# Reading a nanobody interface, swap by swap

The target is an extracellular endo-alpha-(1->5)-L-arabinanase C-terminal domain-containing protein from Bacteroidota: MKLFITLLLCGFGLISNAQTSKELIGKWKLVKETKDGVVTTPTDVYQVFMEDGIFQGINGSNSRKGKWKLSDDNKELTIKISIISIKFSVDYFDAKKRTISSDKTGKLEYVKVE

The starting binder is a nanobody (VHH): QWQLVESGGGLVQAGGSLRLSCTASGRSYSFNMMGWYRQTAGNEREWVAFISSGGNTAYADSVKGRFTISRDNAKNTVYLQMNSLKPEDTAVYYCARIEIGIKSTQDRTYWGQGTPVTVSS

Predicted complex (target, then binder):
Amino acid sequence: MKLFITLLLCGFGLISNAQTSKELIGKWKLVKETKDGVVTTPTDVYQVFMEDGIFQGINGSNSRKGKWKLSDDNKELTIKISIISIKFSVDYFDAKKRTISSDKTGKLEYVKVE
Amino acid sequence: QWQLVESGGGLVQAGGSLRLSCTASGRSYSFNMMGWYRQTAGNEREWVAFISSGGNTAYADSVKGRFTISRDNAKNTVYLQMNSLKPEDTAVYYCARIEIGIKSTQDRTYWGQGTPVTVSS
Repeated sequence: MKLFITLLLCGFGLISNAQTSKELIGKWKLVKETKDGVVTTPTDVYQVFMEDGIFQGINGSNSRKGKWKLSDDNKELTIKISIISIKFSVDYFDAKKRTISSDKTGKLEYVKVE
Repeated sequence: QWQLVESGGGLVQAGGSLRLSCTASGRSYSFNMMGWYRQTAGNEREWVAFISSGGNTAYADSVKGRFTISRDNAKNTVYLQMNSLKPEDTAVYYCARIEIGIKSTQDRTYWGQGTPVTVSS
């Protein structure tokens, strides 16, 4: 019976960390980059977020593994690759689209595909 | 494009200490880590230690507790303090810088020229 869990989460402009972390799980396609005013539209570039903080970056046939963590206020996404922690601001998030940014990468816009 | 210059190698008796330095020059457009590999004749380079730009460290099991990696960001310099040196630490030590790609999944590795370390019995 799942009737009233939805009511507990409704009515806030603020989504719980657990709900956003659950919605982040899946595969996301990079559809737009904006850096220094230059817009590009990459193909075959994905981020995969899995249970237990497991992360996979994909570019064509190549991939790399890491870890992810979303801050308690949902405003900061950390991706750890080896000993490097890469922090992104979360500029926009819903179940189908998200935007992150950093001073190294610029703005990255994703759509969920799985 | 990065240039890496190592220094601090030499001859030391077992149980002694050395401090290696690596000064880097170049422009960083990516996330990175820097550190050290070592190589003996006839073998592949062996990873020793890394430090990220944010100060996170990692060590090979063979050097944990004896070696300490650190960095001075103002000088673009990474240090390897090597204590309790053993004859098996004898090698040419290479500074390395790895620039990490997030979207590309490809990394770029830059190497120094190497600095010899000899630990005598």

None of these binders has been made or assayed; all structures and outcomes are computed. Numbering is sequential along each chain, not by an antibody scheme, and residues belong to the binder unless marked as the target's.

The site is mostly beta strand, with a hydrophobic stretch formed by target Ile81, Ile83, Ile84 and Ile86. All three binding loops meet it: CDR1 through Phe31 and Met33, CDR2 through Ser52 and Asn56, and CDR3 through Ile100 and Ile102. Further along CDR3, Lys103 forms a salt bridge with target Glu33, and Asp107 forms another with target Arg64.

Each mutant is built from, and compared with, the best design so far, called the reference.

## CDR1 and CDR3 against the target's strands

Q: Does the mutant with p.Phe31Tyr in CDR1 and p.Thr105Trp in CDR3 bind more tightly than the starting design?

A: Yes, it is predicted to bind more tightly, and it becomes the reference. Tyr31 keeps the phenylalanine's contacts with target Ile86 and Lys104 and adds target Ile84. Thr105 lies against target Ile58, Asn59, Ser63 and Arg64, whereas tryptophan spans target Phe55, Gly57, Ile58, Arg64 and Ile81. Its broad ring plausibly buries more hydrophobic surface, but this pair alone cannot assign credit.

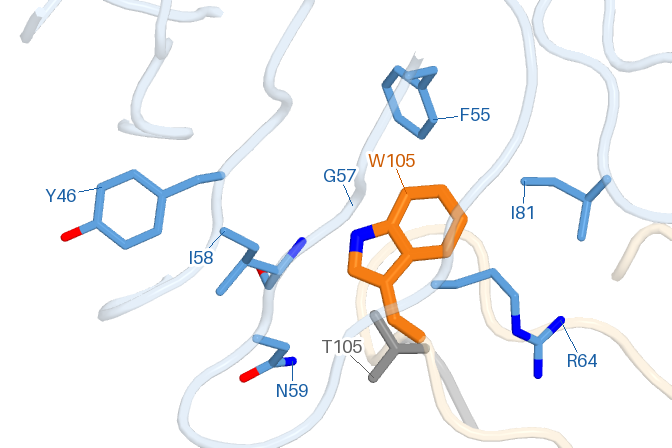
The p.Thr105Trp swap, old side chain gray and new orange, with target residues including Phe55, Ile58, Arg64 and Ile81 in blue. These views use one predicted model apiece and draw its polar contacts as dashes; some don't hold up in repeat predictions, and the text doesn't count them.

Q: Consider p.Asn32Tyr in CDR1. Does it raise, lower or preserve binding?

A: It lowers predicted binding sharply, so Asn32 stays. The asparagine only grazes target Ile84, yet the mutant cannot be placed reliably on the target. A bulky ring may crowd the interface or distort the loop.

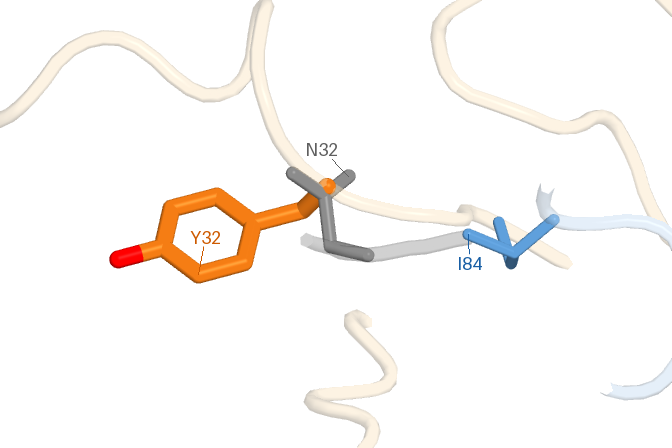
The p.Asn32Tyr mutant laid onto the reference pose, near target Ile84.

Q: Would p.Gly101Ser in CDR3 make this binder worse or better?

A: Neither, by prediction, and glycine is retained. Neither residue holds a lasting contact with the target, though neighbouring Ile100 picks up target Ile84 in the mutant. The loop seems to have room for a small side chain but little use for it.

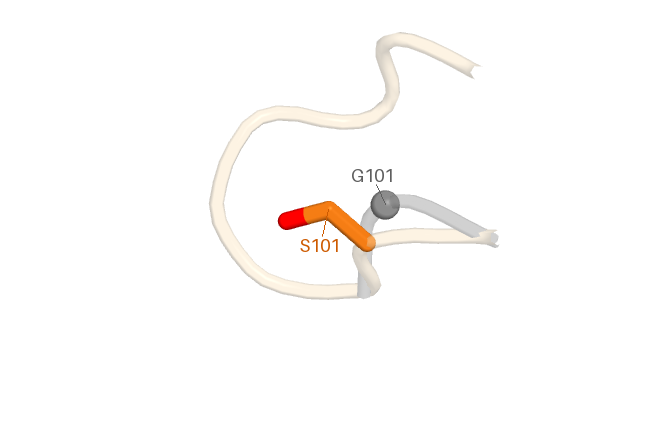
The p.Gly101Ser swap, with no target residue close enough to draw.

Q: Do p.Met33Val in CDR1 and p.Trp105Asn in CDR3 together damage binding?

A: They do; predicted binding suffers, and neither is kept. Met33 covers target Ser82, Ile83 and Ile84, while valine reaches only the last. Asn105 retains only target Gly57 of the tryptophan's partners. Both swaps shed packing, so either could be responsible.

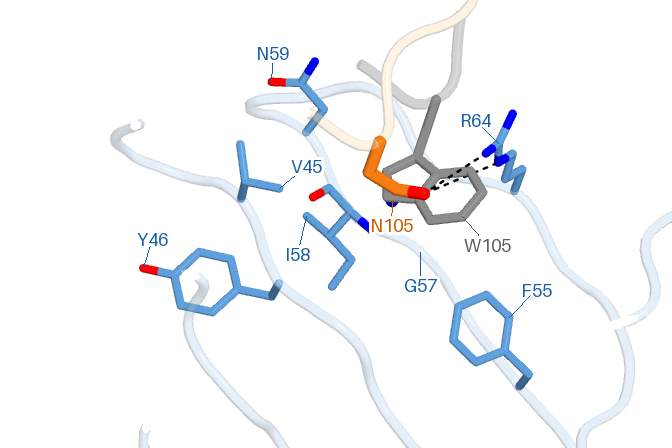
The p.Trp105Asn swap among target Phe55, Gly57, Ile58 and Arg64.

Q: Does the p.Trp105Asp mutant bind more tightly than the reference?

A: No, it is modelled as binding far less tightly and is set aside. The tryptophan's packing gives way to an uncertain binding mode. Nearby target Arg64 might seem to invite an acid, but stripping water from a carboxylate beside target Phe55 and Ile58 may cost more than an ion pair repays.

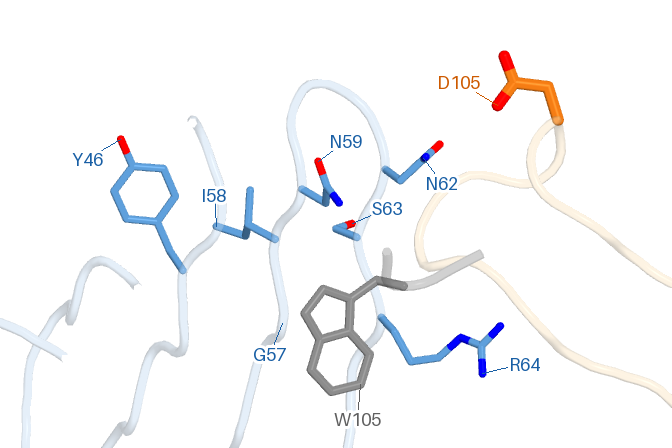
The p.Trp105Asp mutant laid onto the reference pose, near target Ile58, Asn59 and Arg64.

## Around the three binding loops

Q: Consider p.Ser52Arg in CDR2 with p.Lys103Trp in CDR3. Do they raise, lower or preserve binding?

A: They lower computed binding greatly, and both are dropped. In the reference, Ser52 rests on target Ile83, while Lys103 lies along target Leu30 and Leu108 and pairs with target Glu33. The mutant has no dependable placement. Added bulk at either position could explain that, as could removing the lysine's charge.

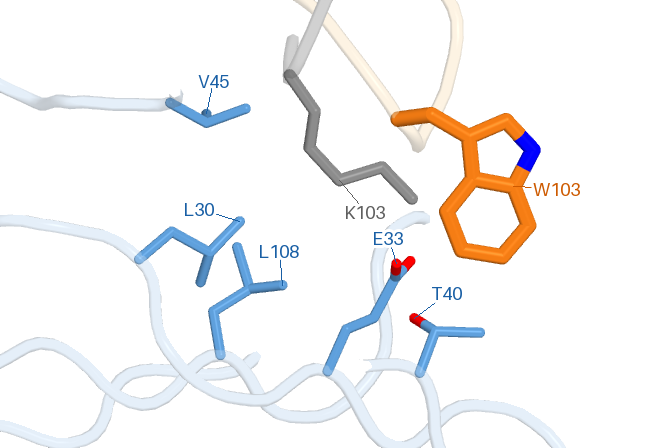
The p.Lys103Trp swap laid onto the reference pose, near target Leu30, Glu33 and Leu108.

Q: Would the reversal p.Tyr31Phe make the binder worse or better?

A: Neither; predicted binding is about the same, and Tyr31 stays. Both rings touch target Ile86 and Lys104, with phenylalanine exchanging target Ile84 for target Thr105. The hydroxyl appears dispensable here, which points to the swap at binder position 105 as the likelier source of the first gain.

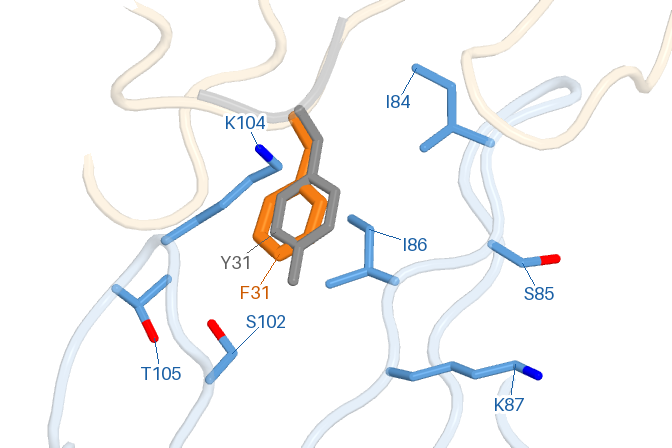
The p.Tyr31Phe swap beside target Ile84, Ile86, Lys104 and Thr105.

Q: Does p.Trp105Ala damage binding?

A: It doesn't; predicted binding is stable, though the reference keeps tryptophan. Alanine gives up the ring's broad footprint and sits against target Ile58, Asn62 and Ser63, while Ile100 gains target Ile84. The loop may resettle to compensate, but the contacts do not really explain why so small a residue keeps pace.

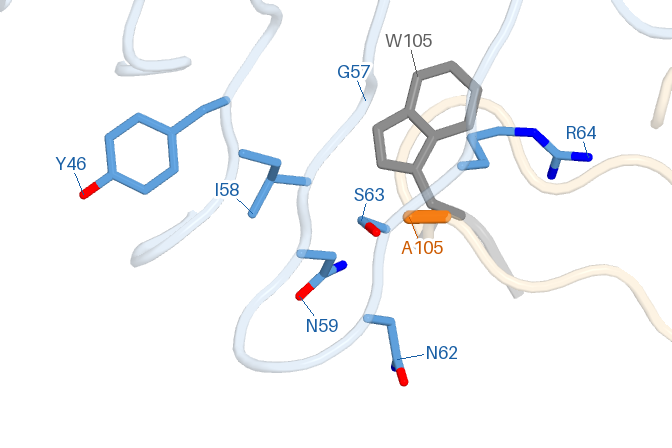
The p.Trp105Ala swap near target Ile58, Asn62, Ser63 and Arg64.

Q: Does the p.Trp105Glu mutant hold the target more tightly than the reference does?

A: No, far less tightly by prediction, and it is discarded. Where tryptophan lies across the target's strands, glutamate yields no trustworthy arrangement. Since alanine is tolerated on this reference and both acids fare badly, negative charge is a likelier culprit than lost bulk.

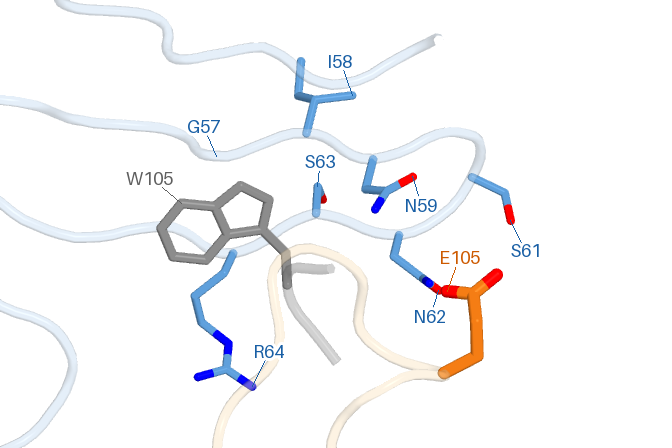
The p.Trp105Glu mutant laid onto the reference pose, near target Ile58, Asn62 and Arg64.

## Near the target's charged side chains

Q: Consider p.Asp107Tyr in CDR3. Does it raise, lower or preserve binding?

A: It raises predicted binding, and this mutant becomes the reference. The aspartate's salt bridge to target Arg64 is replaced by tyrosine packing against that arginine and target Ile81. Trp105 also gains a backbone hydrogen bond to target Arg64, and Ile100 takes over target Ile84 from Tyr31. An aromatic ring suits both an arginine and a hydrophobic neighbour, which may outweigh an ion pair that competes with water.

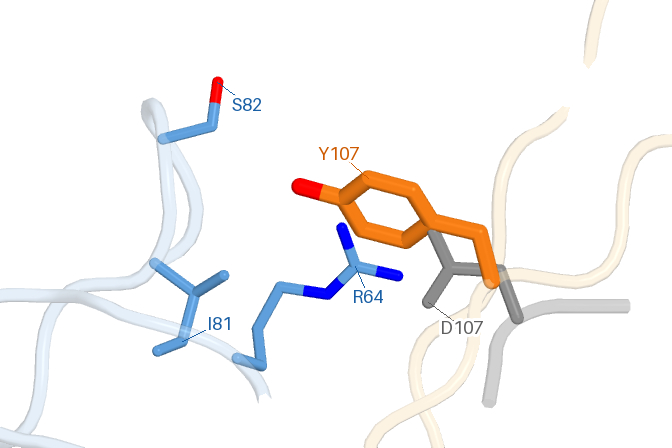
The p.Asp107Tyr swap beside target Arg64, Ile81 and Ser82.

Q: Would p.Lys103Ser make the binder worse or better?

A: Worse, by prediction, so lysine stays. Lys103 leans on target Leu30, forms the salt bridge with target Glu33 and makes a backbone hydrogen bond to target Asn59. Serine offers only a hydrogen bond to target Glu33. New hydrogen bonds from Ser104 to target Asn59 and from Trp105 to target Tyr46 apparently cannot replace the lost reach and charge.

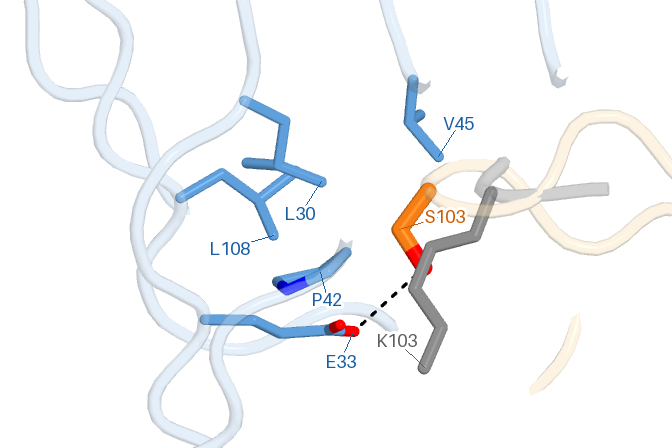
The p.Lys103Ser swap near target Leu30, Glu33 and Leu108.

Q: Does p.Tyr29Glu in CDR1 damage binding?

A: It doesn't; predicted binding improves, and Glu29 joins the reference. Tyrosine merely brushes target Lys104, and glutamate is similarly peripheral to target Asp103 and Lys104. Elsewhere, Tyr31 gains target Thr105, Met33 gains target Ser82, and Phe50 gains target Ile83. Attraction to the lysine or a small shift in seating could contribute, but the direct contacts are too faint to settle it.

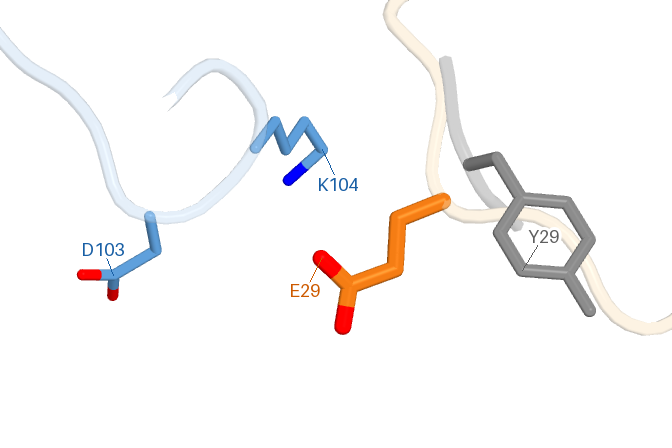
The p.Tyr29Glu swap near target Asp103 and Lys104.

Q: Does the p.Lys103His mutant bind more tightly than the reference?

A: No, it is expected to bind less tightly and is not kept. Histidine preserves the contacts with target Leu30, Glu33 and Asn59 and even adds target Leu108. However, the salt bridge becomes a hydrogen bond, and Tyr31 loses target Thr105. Histidine is mostly uncharged at neutral pH, suggesting that packing cannot substitute for a positive charge here.

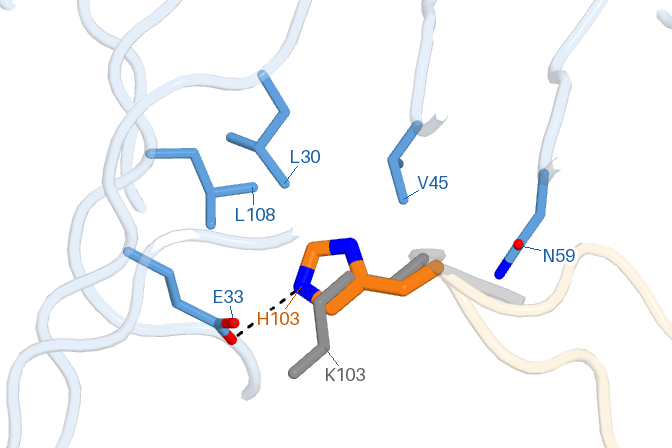
The p.Lys103His swap among target Leu30, Glu33, Asn59 and Leu108.

Q: Consider p.Tyr107Lys. Does it raise, lower or preserve binding?

A: It lowers modelled binding steeply, so tyrosine remains. The ring's packing against target Arg64 and Ile81 dwindles to a glancing touch on the arginine. Further off, Tyr31 loses its hydrogen bond to target Ser102, and Phe50 leaves target Ile83. Repulsion between lysine and arginine probably compounds the loss of the ring.

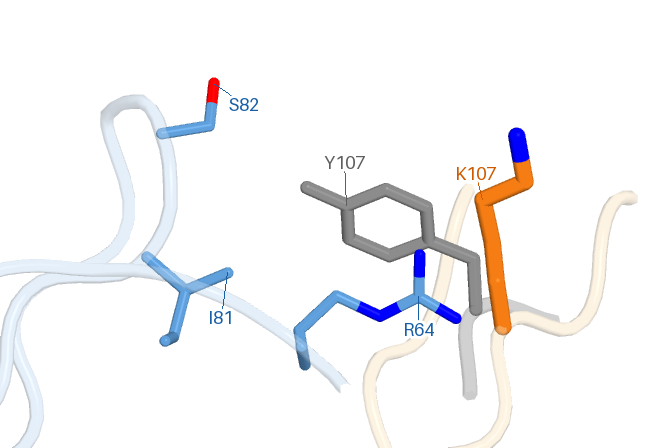
The p.Tyr107Lys swap beside target Arg64, Ile81 and Ser82.

Q: With Glu29 now present, would p.Lys103Ser make the binder worse or better?

A: Worse again in the prediction, and lysine is retained. Serine once more trades the salt bridge and the contacts with target Leu30 and Asn59 for a hydrogen bond to target Glu33. Seeing this on two references strengthens the case for a long, positive side chain.

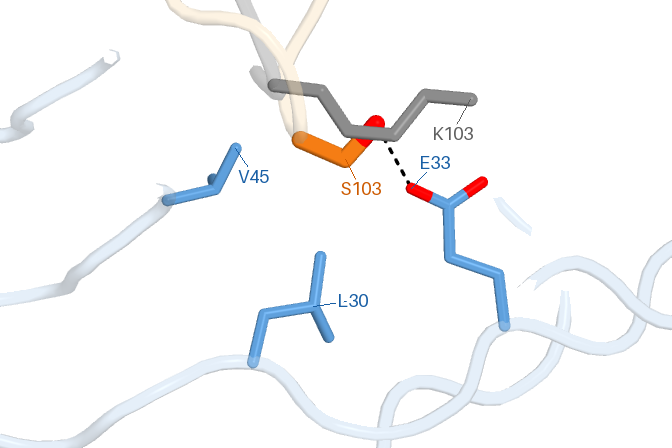
The p.Lys103Ser swap near target Leu30, Glu33 and Val45.

## Along the target's isoleucines

Q: Do p.Met33Val in CDR1 and p.Ala58Leu in CDR2 together damage binding?

A: They do; computed binding suffers, and the reference stands. Valine holds target Ile83 and Ile84 but loses the methionine's contact with target Ser82. Leu58 settles against target Ile83, which alanine scarcely reaches, while Phe50 loses that same partner. Both mutants containing Val33 fall behind, which casts suspicion on the shorter, branched side chain, but it is never tried alone.

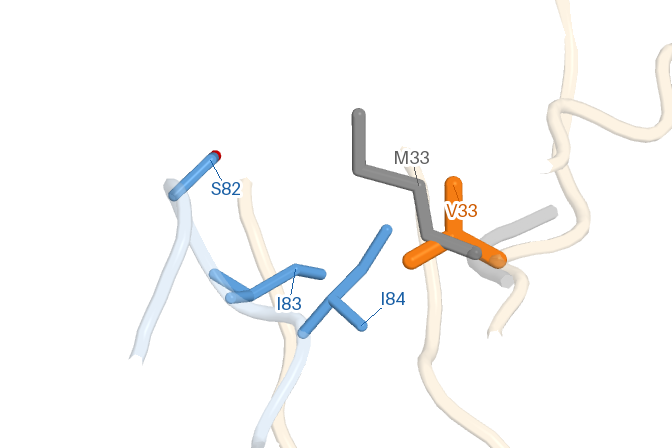
The p.Met33Val swap beside target Ser82, Ile83 and Ile84.

Q: With Tyr107 and Glu29 in place, does the p.Trp105Ala mutant bind more tightly than the reference?

A: No, it is predicted to bind far less tightly, and tryptophan stays. Alanine keeps touching target Arg64 and Ile81 but loses target Phe55, Gly57 and Ile58, along with the backbone hydrogen bond to the arginine. Lys103 also loses its backbone bond to target Asn59. The same swap is neutral on the earlier reference, so tolerance depends on context; perhaps Tyr107 now keeps the loop from resettling.

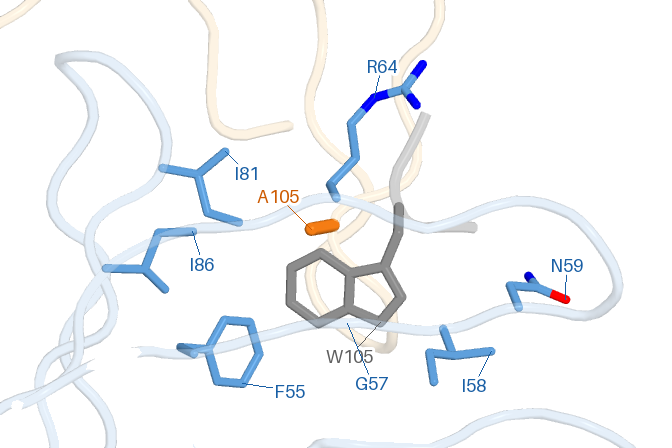
The p.Trp105Ala swap among target Phe55, Gly57, Ile58, Arg64 and Ile81.

## The whole interface

The best design carries p.Tyr29Glu, p.Phe31Tyr, p.Thr105Trp and p.Asp107Tyr. It is predicted to bind far better than the start, with a confidently modelled interface.

Its sequence is: QWQLVESGGGLVQAGGSLRLSCTASGRSESYNMMGWYRQTAGNEREWVAFISSGGNTAYADSVKGRFTISRDNAKNTVYLQMNSLKPEDTAVYYCARIEIGIKSWQYRTYWGQGTPVTVSS

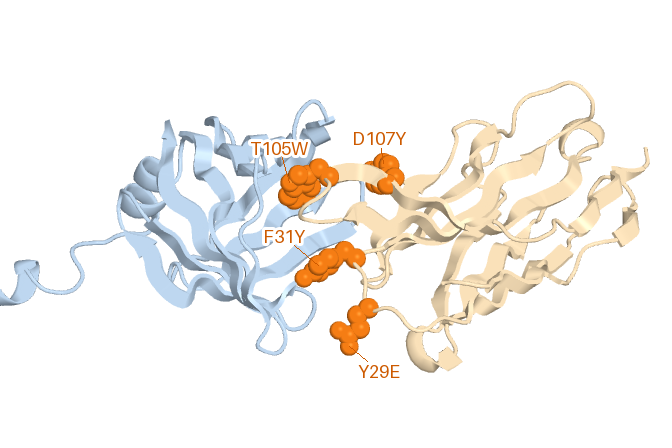
The whole final complex, target pale blue and binder pale orange, with side chains that differ from the start as orange spheres.

The predictions favor a CDR3 that combines aromatic packing with a well-placed positive charge. Tryptophan at 105 spreads across target Phe55, Gly57 and Ile58, and shares target Arg64 and Ile81 with tyrosine at 107. Lysine at 103 pairs with target Glu33, where the hydrogen bonds of serine and histidine fall short.

They also favor keeping the target's isoleucine stretch covered by Met33, Phe50, Ser52, Ile100, Ile102 and an aromatic ring at 31, where tyrosine and phenylalanine fare alike when compared. At the rim, glutamate is preferred to tyrosine at 29, for uncertain reasons.

The predictions disfavor acids at 105, lysine at 107, tyrosine at 32 and, once Tyr107 and Glu29 are present, alanine at 105. Val33, Asn105, Leu58, Arg52 and Trp103 appear only in paired swaps that lose ground, so they warrant caution without individual blame.